# Design review: a nanobody against superoxide dismutase [Fe]

Target, superoxide dismutase [Fe]: MSFELPALPYAKDALAPHISAETIEYHYGKHHQTYVTNLNNLIKGTAFEGKSLEEIIRSSEGGVFNNAAQVWNHTFYWNCLAPNAGGEPTGKVAEAIAASFGSFADFKAQFTDAAIKNFGSGWTWLVKNSDGKLAIVSTSNAGTPLTTDATPLLTVDVWEHAYYIDYRNARPGYLEHFWALVNWEFVAKNLAA

Starting nanobody, numbered sequentially along the chain: EVQLLESGGGLVQPGGSLRLSCAASGFTISDFSMYWVRQAPGKGPEWVSTIEDVGGFTYYADSVKGRFTISRDNSKNTLYLQMNSLRAEDTAVYYCAKNGPGKGLSPDYYRGQGTLVTVSS

Predicted starting complex, target first:
Amino acid sequence: MSFELPALPYAKDALAPHISAETIEYHYGKHHQTYVTNLNNLIKGTAFEGKSLEEIIRSSEGGVFNNAAQVWNHTFYWNCLAPNAGGEPTGKVAEAIAASFGSFADFKAQFTDAAIKNFGSGWTWLVKNSDGKLAIVSTSNAGTPLTTDATPLLTVDVWEHAYYIDYRNARPGYLEHFWALVNWEFVAKNLAA
Amino acid sequence: EVQLLESGGGLVQPGGSLRLSCAASGFTISDFSMYWVRQAPGKGPEWVSTIEDVGGFTYYADSVKGRFTISRDNSKNTLYLQMNSLRAEDTAVYYCAKNGPGKGLSPDYYRGQGTLVTVSS
Repeated sequence: MSFELPALPYAKDALAPHISAETIEYHYGKHHQTYVTNLNNLIKGTAFEGKSLEEIIRSSEGGVFNNAAQVWNHTFYWNCLAPNAGGEPTGKVAEAIAASFGSFADFKAQFTDAAIKNFGSGWTWLVKNSDGKLAIVSTSNAGTPLTTDATPLLTVDVWEHAYYIDYRNARPGYLEHFWALVNWEFVAKNLAA
Repeated sequence: EVQLLESGGGLVQPGGSLRLSCAASGFTISDFSMYWVRQAPGKGPEWVSTIEDVGGFTYYADSVKGRFTISRDNSKNTLYLQMNSLRAEDTAVYYCAKNGPGKGLSPDYYRGQGTLVTVSS
């Protein structure tokens, strides 16, 4: 009946030196866990009890939506990263990026710029629209493509808790390191779905 | 409608203190991350501080860390910025802000009209 913090896909120190173990300890162990705890408390005794996470996200408002969406967004984010990953995509992901943005270099520049310019706490996404074209979108706060017809392929967390320990207010430095961690295999799975 | 009203600015000597308030209406402040942003004359906006929607986590720009404290009173739907050890470079219009509900793919952002803080001898 209650949601649980999912297992991290890798060891807490596996993303170093790009994202420190200390950042993971707080981001995953405190922030993500708190969203799970709050969600469970908020839905207790309500019509949301027993619904799936995605169903709650699509049908809720306010605090319930914010906590449910953040639980989902963070789980997705951890899967967007992997140790010993990064580089450039291949196969159908590379083809789709080239078709929508011209090249991987152009996509990377646009995604990075969008993430840097996303004011305040939020997320920046690579999505597949219902027409099959890829797009870069930014959301504020707990915003998520799950409330739209778009399919999320990749995200970067630009909440201060994602980078403040390692980079302070230097979001551009965090984004430079993000590219070393991108799990293109996960992106490929999302594209094929 | 979302409204944010900043108050508490004024003229203060270096080393002094001020407490800014931001009265919020049209939404519940505990459901959102809340921000203080400032804009000095002739400069672009500068992020000052964030308080997260849950958990009480706070973050500060290096220029203010240790001197400023962000807080909120959920029962009064009000955000605060306690500013201590003020310096001339803290002179700016201070805005409180929130991101939108975040439910769609179109980000939105709200801030008030601001309150002027002048730090001068």

All structures and binding outcomes described here were computed rather than measured.

## Step 1: positions 29, 31 and 108

The binder received three edits: I to L at position 29 and D to Y at position 31 in CDR1, and D to K at position 108 in CDR3. I29 had no stable target contact, D31's backbone hydrogen-bonded to target N66, and D108 grazed target S140.

Computed binding went up, and this became the parent sequence. Y31 kept the backbone bond, added another to target N141 and lay against target G62 and G63. The other two positions gained no contacts, so the ring covering exposed glycines was the likeliest contributor, though it was not tested alone.

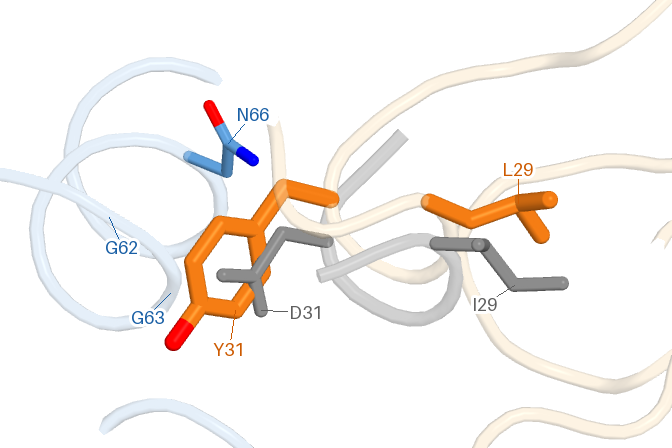
D to Y at position 31 and I to L at position 29, with target G62, G63 and N66 (old side chains gray, new orange, target blue). In every panel, a dashed line is a polar contact in that particular model; the text goes by what most predictions agree on, which may be fewer bonds.

## Step 2: position 57

The edit was F to E at position 57 in CDR2, where the ring rested on target K30 and H31. It was predicted to be damaging. E57 touched only H31 and formed no salt bridge with K30, suggesting that aromatic surface mattered more here than complementary charge.

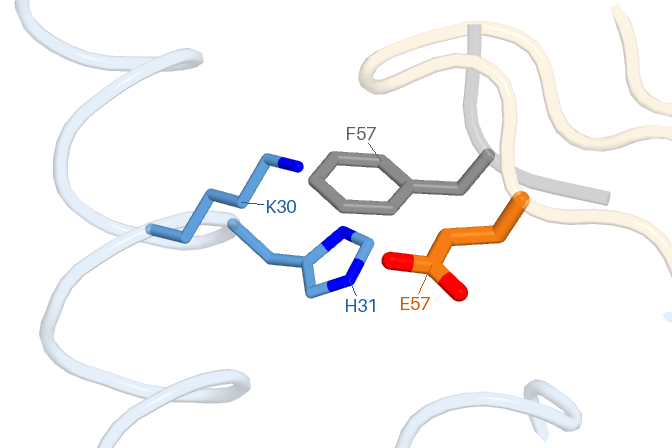
F to E at position 57, with target K30 and H31.

## Step 3: position 35

Binder Y35 packed against target F119 and G120 and hydrogen-bonded to target S121. With Y to F at position 35, computed binding held about level, and the parent sequence was retained. F35 lost the hydrogen bonds but packed against G120 and S121, so the hydroxyl appeared dispensable.

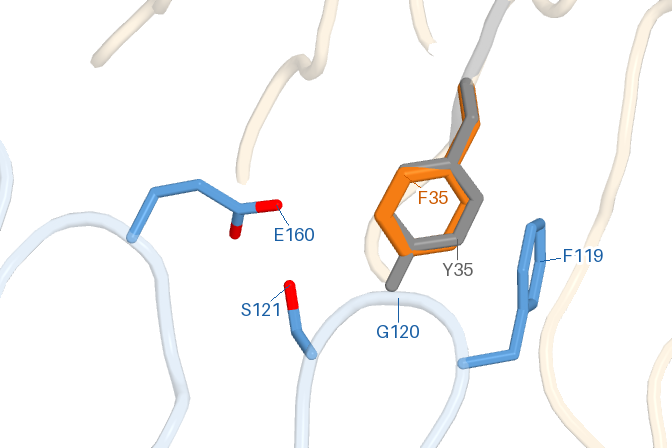
Y to F at position 35, with target F119, G120, S121 and E160.

## Step 4: position 33

S to P at position 33 replaced a CDR1 serine that touched target W159 and hydrogen-bonded to target S121 and, through its backbone, N141. The edit was predicted to be advantageous and was carried forward. P33 gave up those bonds and packed against N141 and W159. Its nonpolar ring probably suited the tryptophan and may have stiffened the loop.

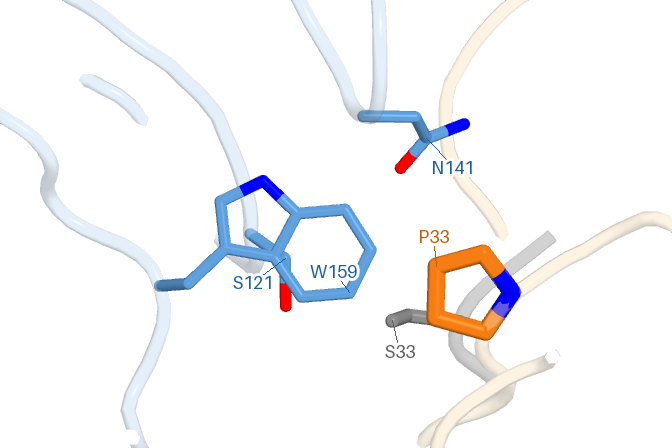
S to P at position 33, with target S121, N141 and W159.

## Step 5: position 32

Next came F to Y at position 32, which only brushed target N141. This was predicted to be tolerated, with no clear gain, and was not kept. Y32 remained just as peripheral, apparently giving the hydroxyl nothing to do.

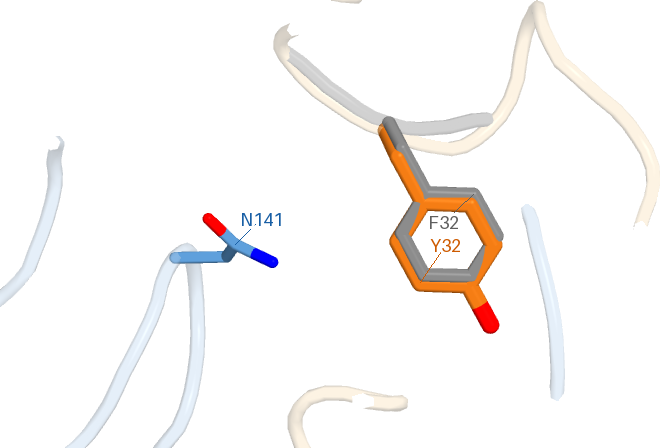
F to Y at position 32, with target N141.

## Step 6: position 35

Y to P at position 35 replaced the side chain contacting target G120 and S121. Computed binding went down sharply. P35 made no lasting target contact. Since phenylalanine had been tolerated, the missing aromatic ring was a likely cause, perhaps along with backbone strain from proline.

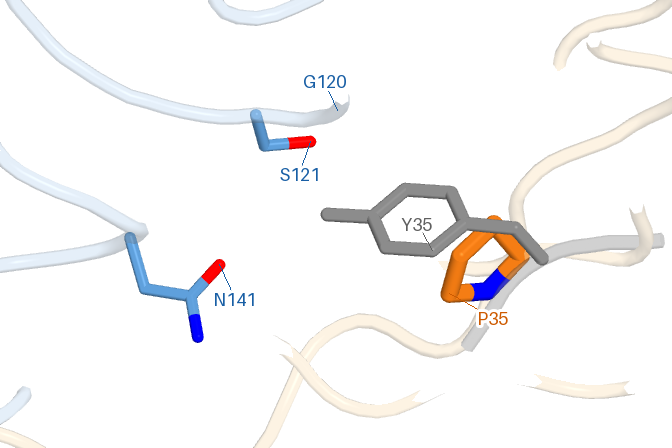
Y to P at position 35, with target G120, S121 and N141.

## Step 7: position 54

In CDR2, V to F at position 54 enlarged a side chain resting against target T34 and Y35. Computed binding went down. F54 touched the same residues, while binder N99 lost its backbone bond to target N141. The extra bulk may have shifted the binder's seating.

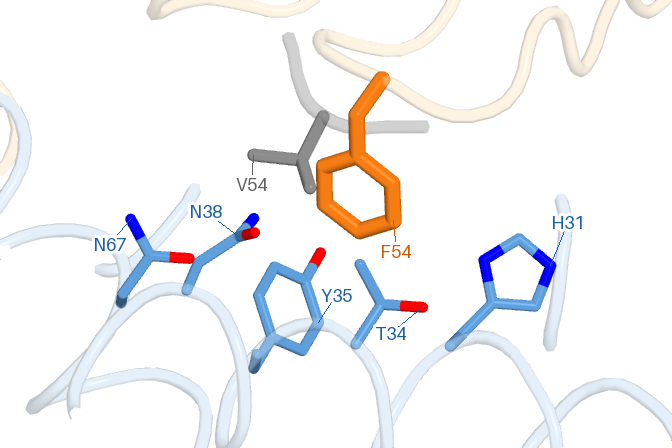
V to F at position 54, with target H31, T34, Y35, N38 and N67.

## Step 8: position 57

F to S at position 57, where the ring leaned on target H31, was predicted to be damaging. S57 hardly reached that histidine, binder Y59 lost its hydrogen bond to it, and binder Y31 left target G62 and G63. As in step 2, the ring seemed to provide packing that a polar side chain could not.

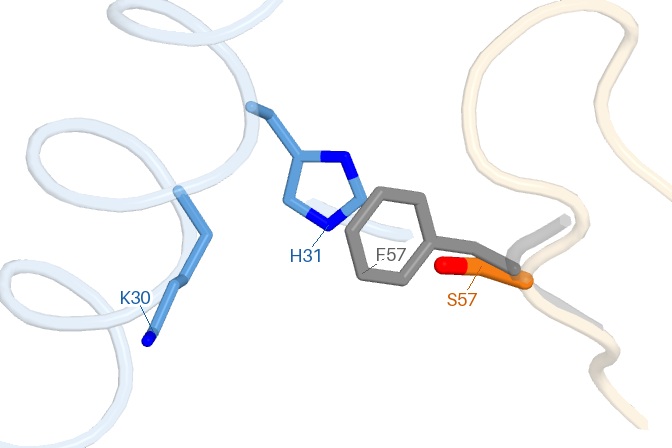
F to S at position 57, with target K30 and H31.

## Step 9: position 52

Binder E52 in CDR2 hydrogen-bonded to target H31 and H161 and packed against target W159 and H161. With E to L at position 52, computed binding went down steeply. Leucine preserved the packing but could not accept hydrogen bonds, and binder Y59 also lost its bond to target H31. The carboxylate's pairing with the histidines therefore looked central.

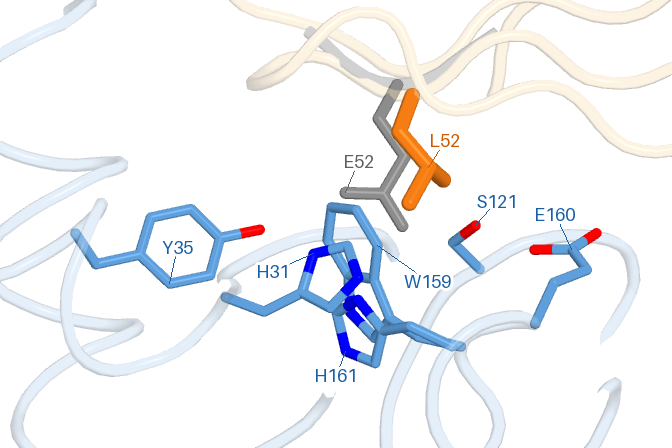
E to L at position 52, with target H31, W159, H161 and neighbors.

## Step 10: positions 35, 52 and 105

This step combined Y to F at position 35, E to R at position 52 and L to F at position 105. On the target, the old tyrosine contacted G120 and S121, the glutamate H31, W159 and H161, and the leucine T148.

The set was predicted to be severely damaging. The binder could not be placed reliably, leaving no contacts to interpret. Step 9 made the charge reversal the leading suspect, but F105 was never tested separately.

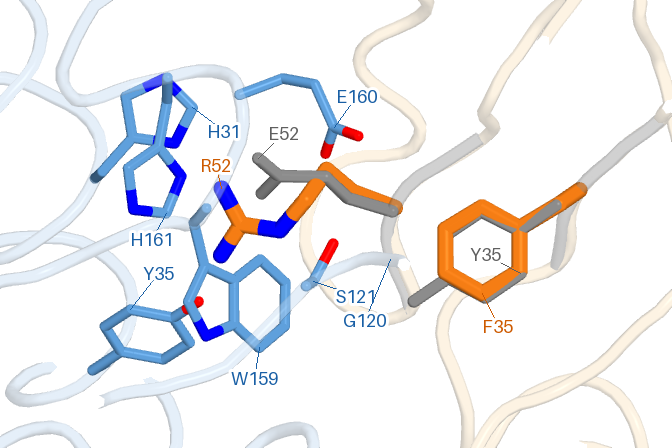
E to R at position 52 and Y to F at position 35, overlaid on the parent sequence's pose near target H31, G120, S121 and H161.

## Step 11: positions 32, 35 and 100

The edits were F to Y at position 32, Y to P at position 35 and G to K at position 100. Binder Y35 engaged target G120 and S121, whereas F32 skimmed target N141 and G100 skimmed target S140 and N141.

Computed binding went down. Y32 reached target N66, but neither P35 nor K100 held a contact. Losing the ring at 35 again seemed responsible. New hydrogen bonds from binder N99 and Y109 may have softened the drop relative to step 6.

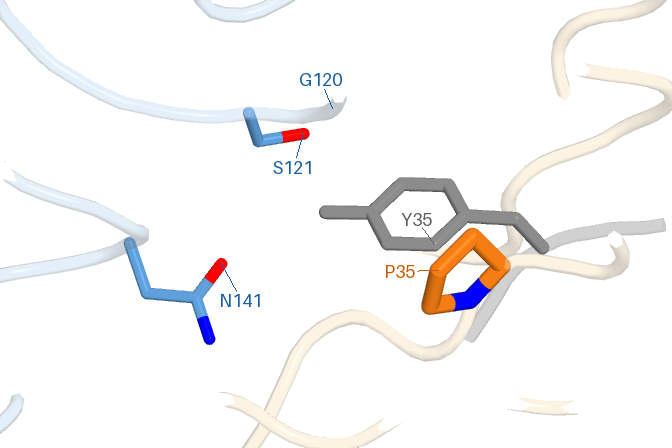
Y to P at position 35, with target G120, S121 and N141.

## Step 12: positions 33, 100 and 101

P to S at position 33 accompanied G to K at position 100 and P to D at position 101. P33 sat against target N141 and W159, G100 grazed target S140 and N141, and P101 had no consistent partner.

Computed binding went down by a wide margin. S33 still contacted W159 and N141, while K100 and D101 made only glancing contacts. The contacts did not explain so large a loss; replacing two prolines and a glycine may have altered the loops' preferred shapes.

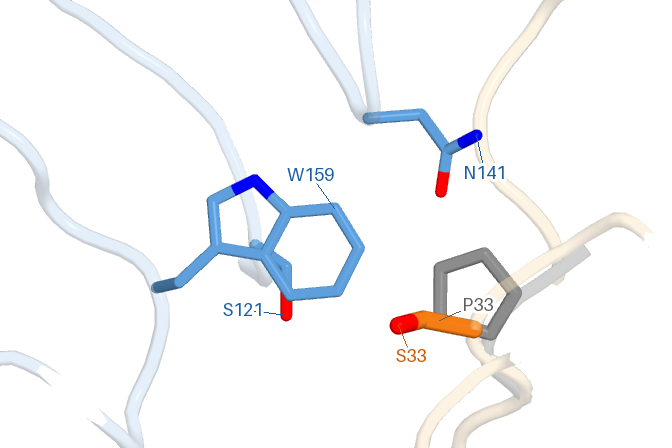
P to S at position 33, with target S121, N141 and W159.

## Step 13: positions 31, 33 and 107

Two reversions, Y to D at position 31 and P to S at position 33, joined P to S at position 107. Y31 had covered target G62 and G63, P33 target N141 and W159, and P107 target S138.

Together they were predicted to be damaging. S107 added hydrogen bonds to target N118 and S140, but packing against G63 and N141 disappeared. The new bonds apparently did not offset the lost packing and rigidity.

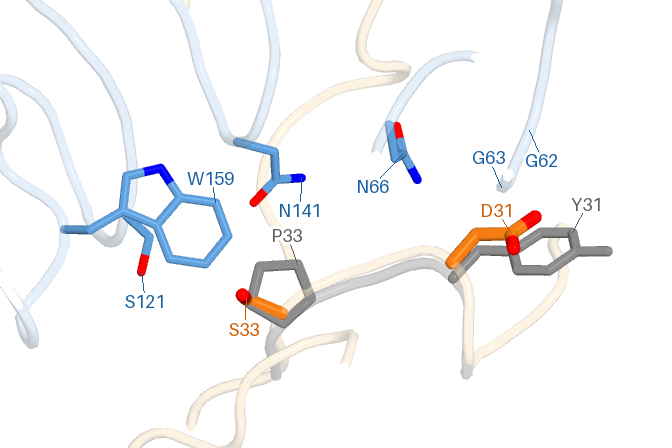
Y to D at position 31 and P to S at position 33, with target G62, G63, N66, S121, N141 and W159.

## Step 14: positions 57 and 103

F to M at position 57 was paired with K to R at position 103. F57 touched target H31, while K103 lay on target F65 and bonded to the backbone of target S60.

The pair was predicted to be strongly damaging, although R103 added hydrogen bonds to target I57, R58 and T147. M57 still touched target H31, but binder Y59 lost its bond there. Removing the ring fitted the earlier losses at 57, yet the contacts left the severity unexplained, and arginine may have contributed.

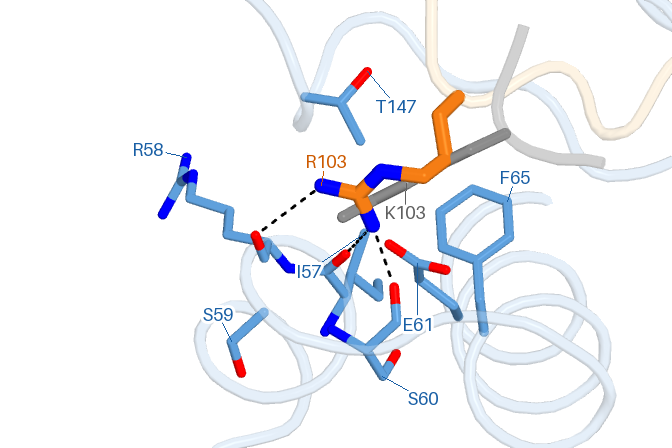
K to R at position 103, with target I57 through E61, F65 and T147.

## Step 15: positions 99 and 102

CDR3 received N to S at position 99 and G to E at position 102. N99 touched target S140 and hydrogen-bonded to target F119 and N141; G102 only brushed target F65.

Computed binding went up, and both edits entered the parent sequence. S99 kept the hydrogen bonds, while E102 packed against and bonded to target N141. A carboxylate suits an asparagine's amide, making this a plausible source of the gain, though neither edit was isolated.

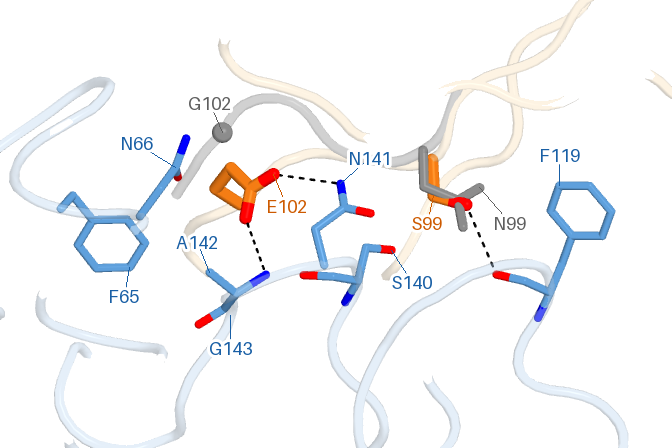
N to S at position 99 and G to E at position 102, with target F65, F119, S140, N141 and neighbors.

## Step 16: positions 52 and 54

E to L at position 52 came with V to T at position 54. E52 bonded to target H31 and H161, and V54 rested on target Y35. Computed binding went down markedly. T54 packed against target T34 and Y35, and L52 against target W159 and H161. As in step 9, the missing histidine bonds were the probable cause.

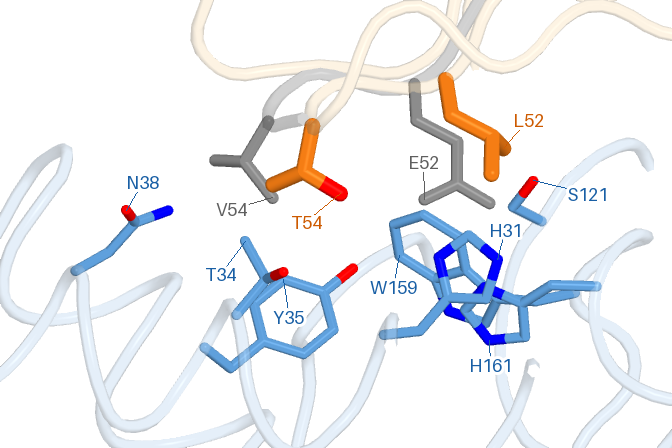
E to L at position 52 and V to T at position 54, with target H31, T34, Y35, W159, H161 and neighbors.

## What the predictions favored

The best design came from step 15 and carried L29, Y31, P33, S99, E102 and K108. Its computed binding was far above the starting nanobody's, with a confidently modelled interface.

Final sequence: EVQLLESGGGLVQPGGSLRLSCAASGFTLSYFPMYWVRQAPGKGPEWVSTIEDVGGFTYYADSVKGRFTISRDNSKNTLYLQMNSLRAEDTAVYYCAKSGPEKGLSPKYYRGQGTLVTVSS

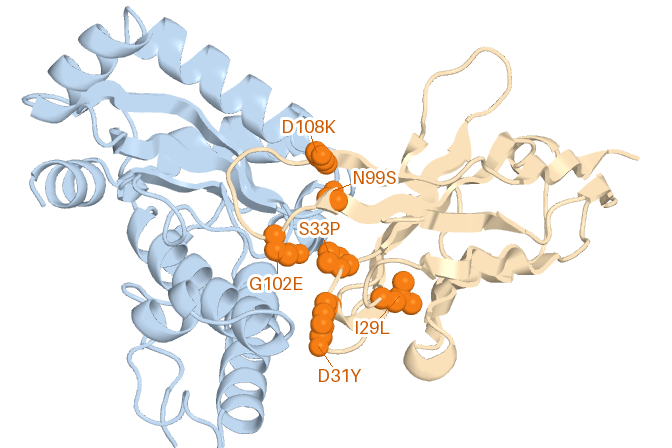
The final complex, with the target pale blue, the binder pale orange and the changed side chains as orange spheres.

The predictions favored glutamate at binder position 52 to bond with target H31 and H161, an aromatic ring at 35 against target G120 and S121, and phenylalanine at 57 beside target H31. They preferred proline to serine at 33, against target W159, and compact valine to phenylalanine at 54. Tyrosine at 31 over the target's glycines and the S99/E102 pair at target N141 were supported only in combination with other edits.

They argued against leucine at 52, and probably arginine too, as well as proline at 35 and polar replacements at 57. Both combinations containing K100 and the pairing of M57 with R103 were also disfavored. Extra hydrogen bonds elsewhere did not restore predicted binding once the favored rings or the histidine-binding glutamate were gone.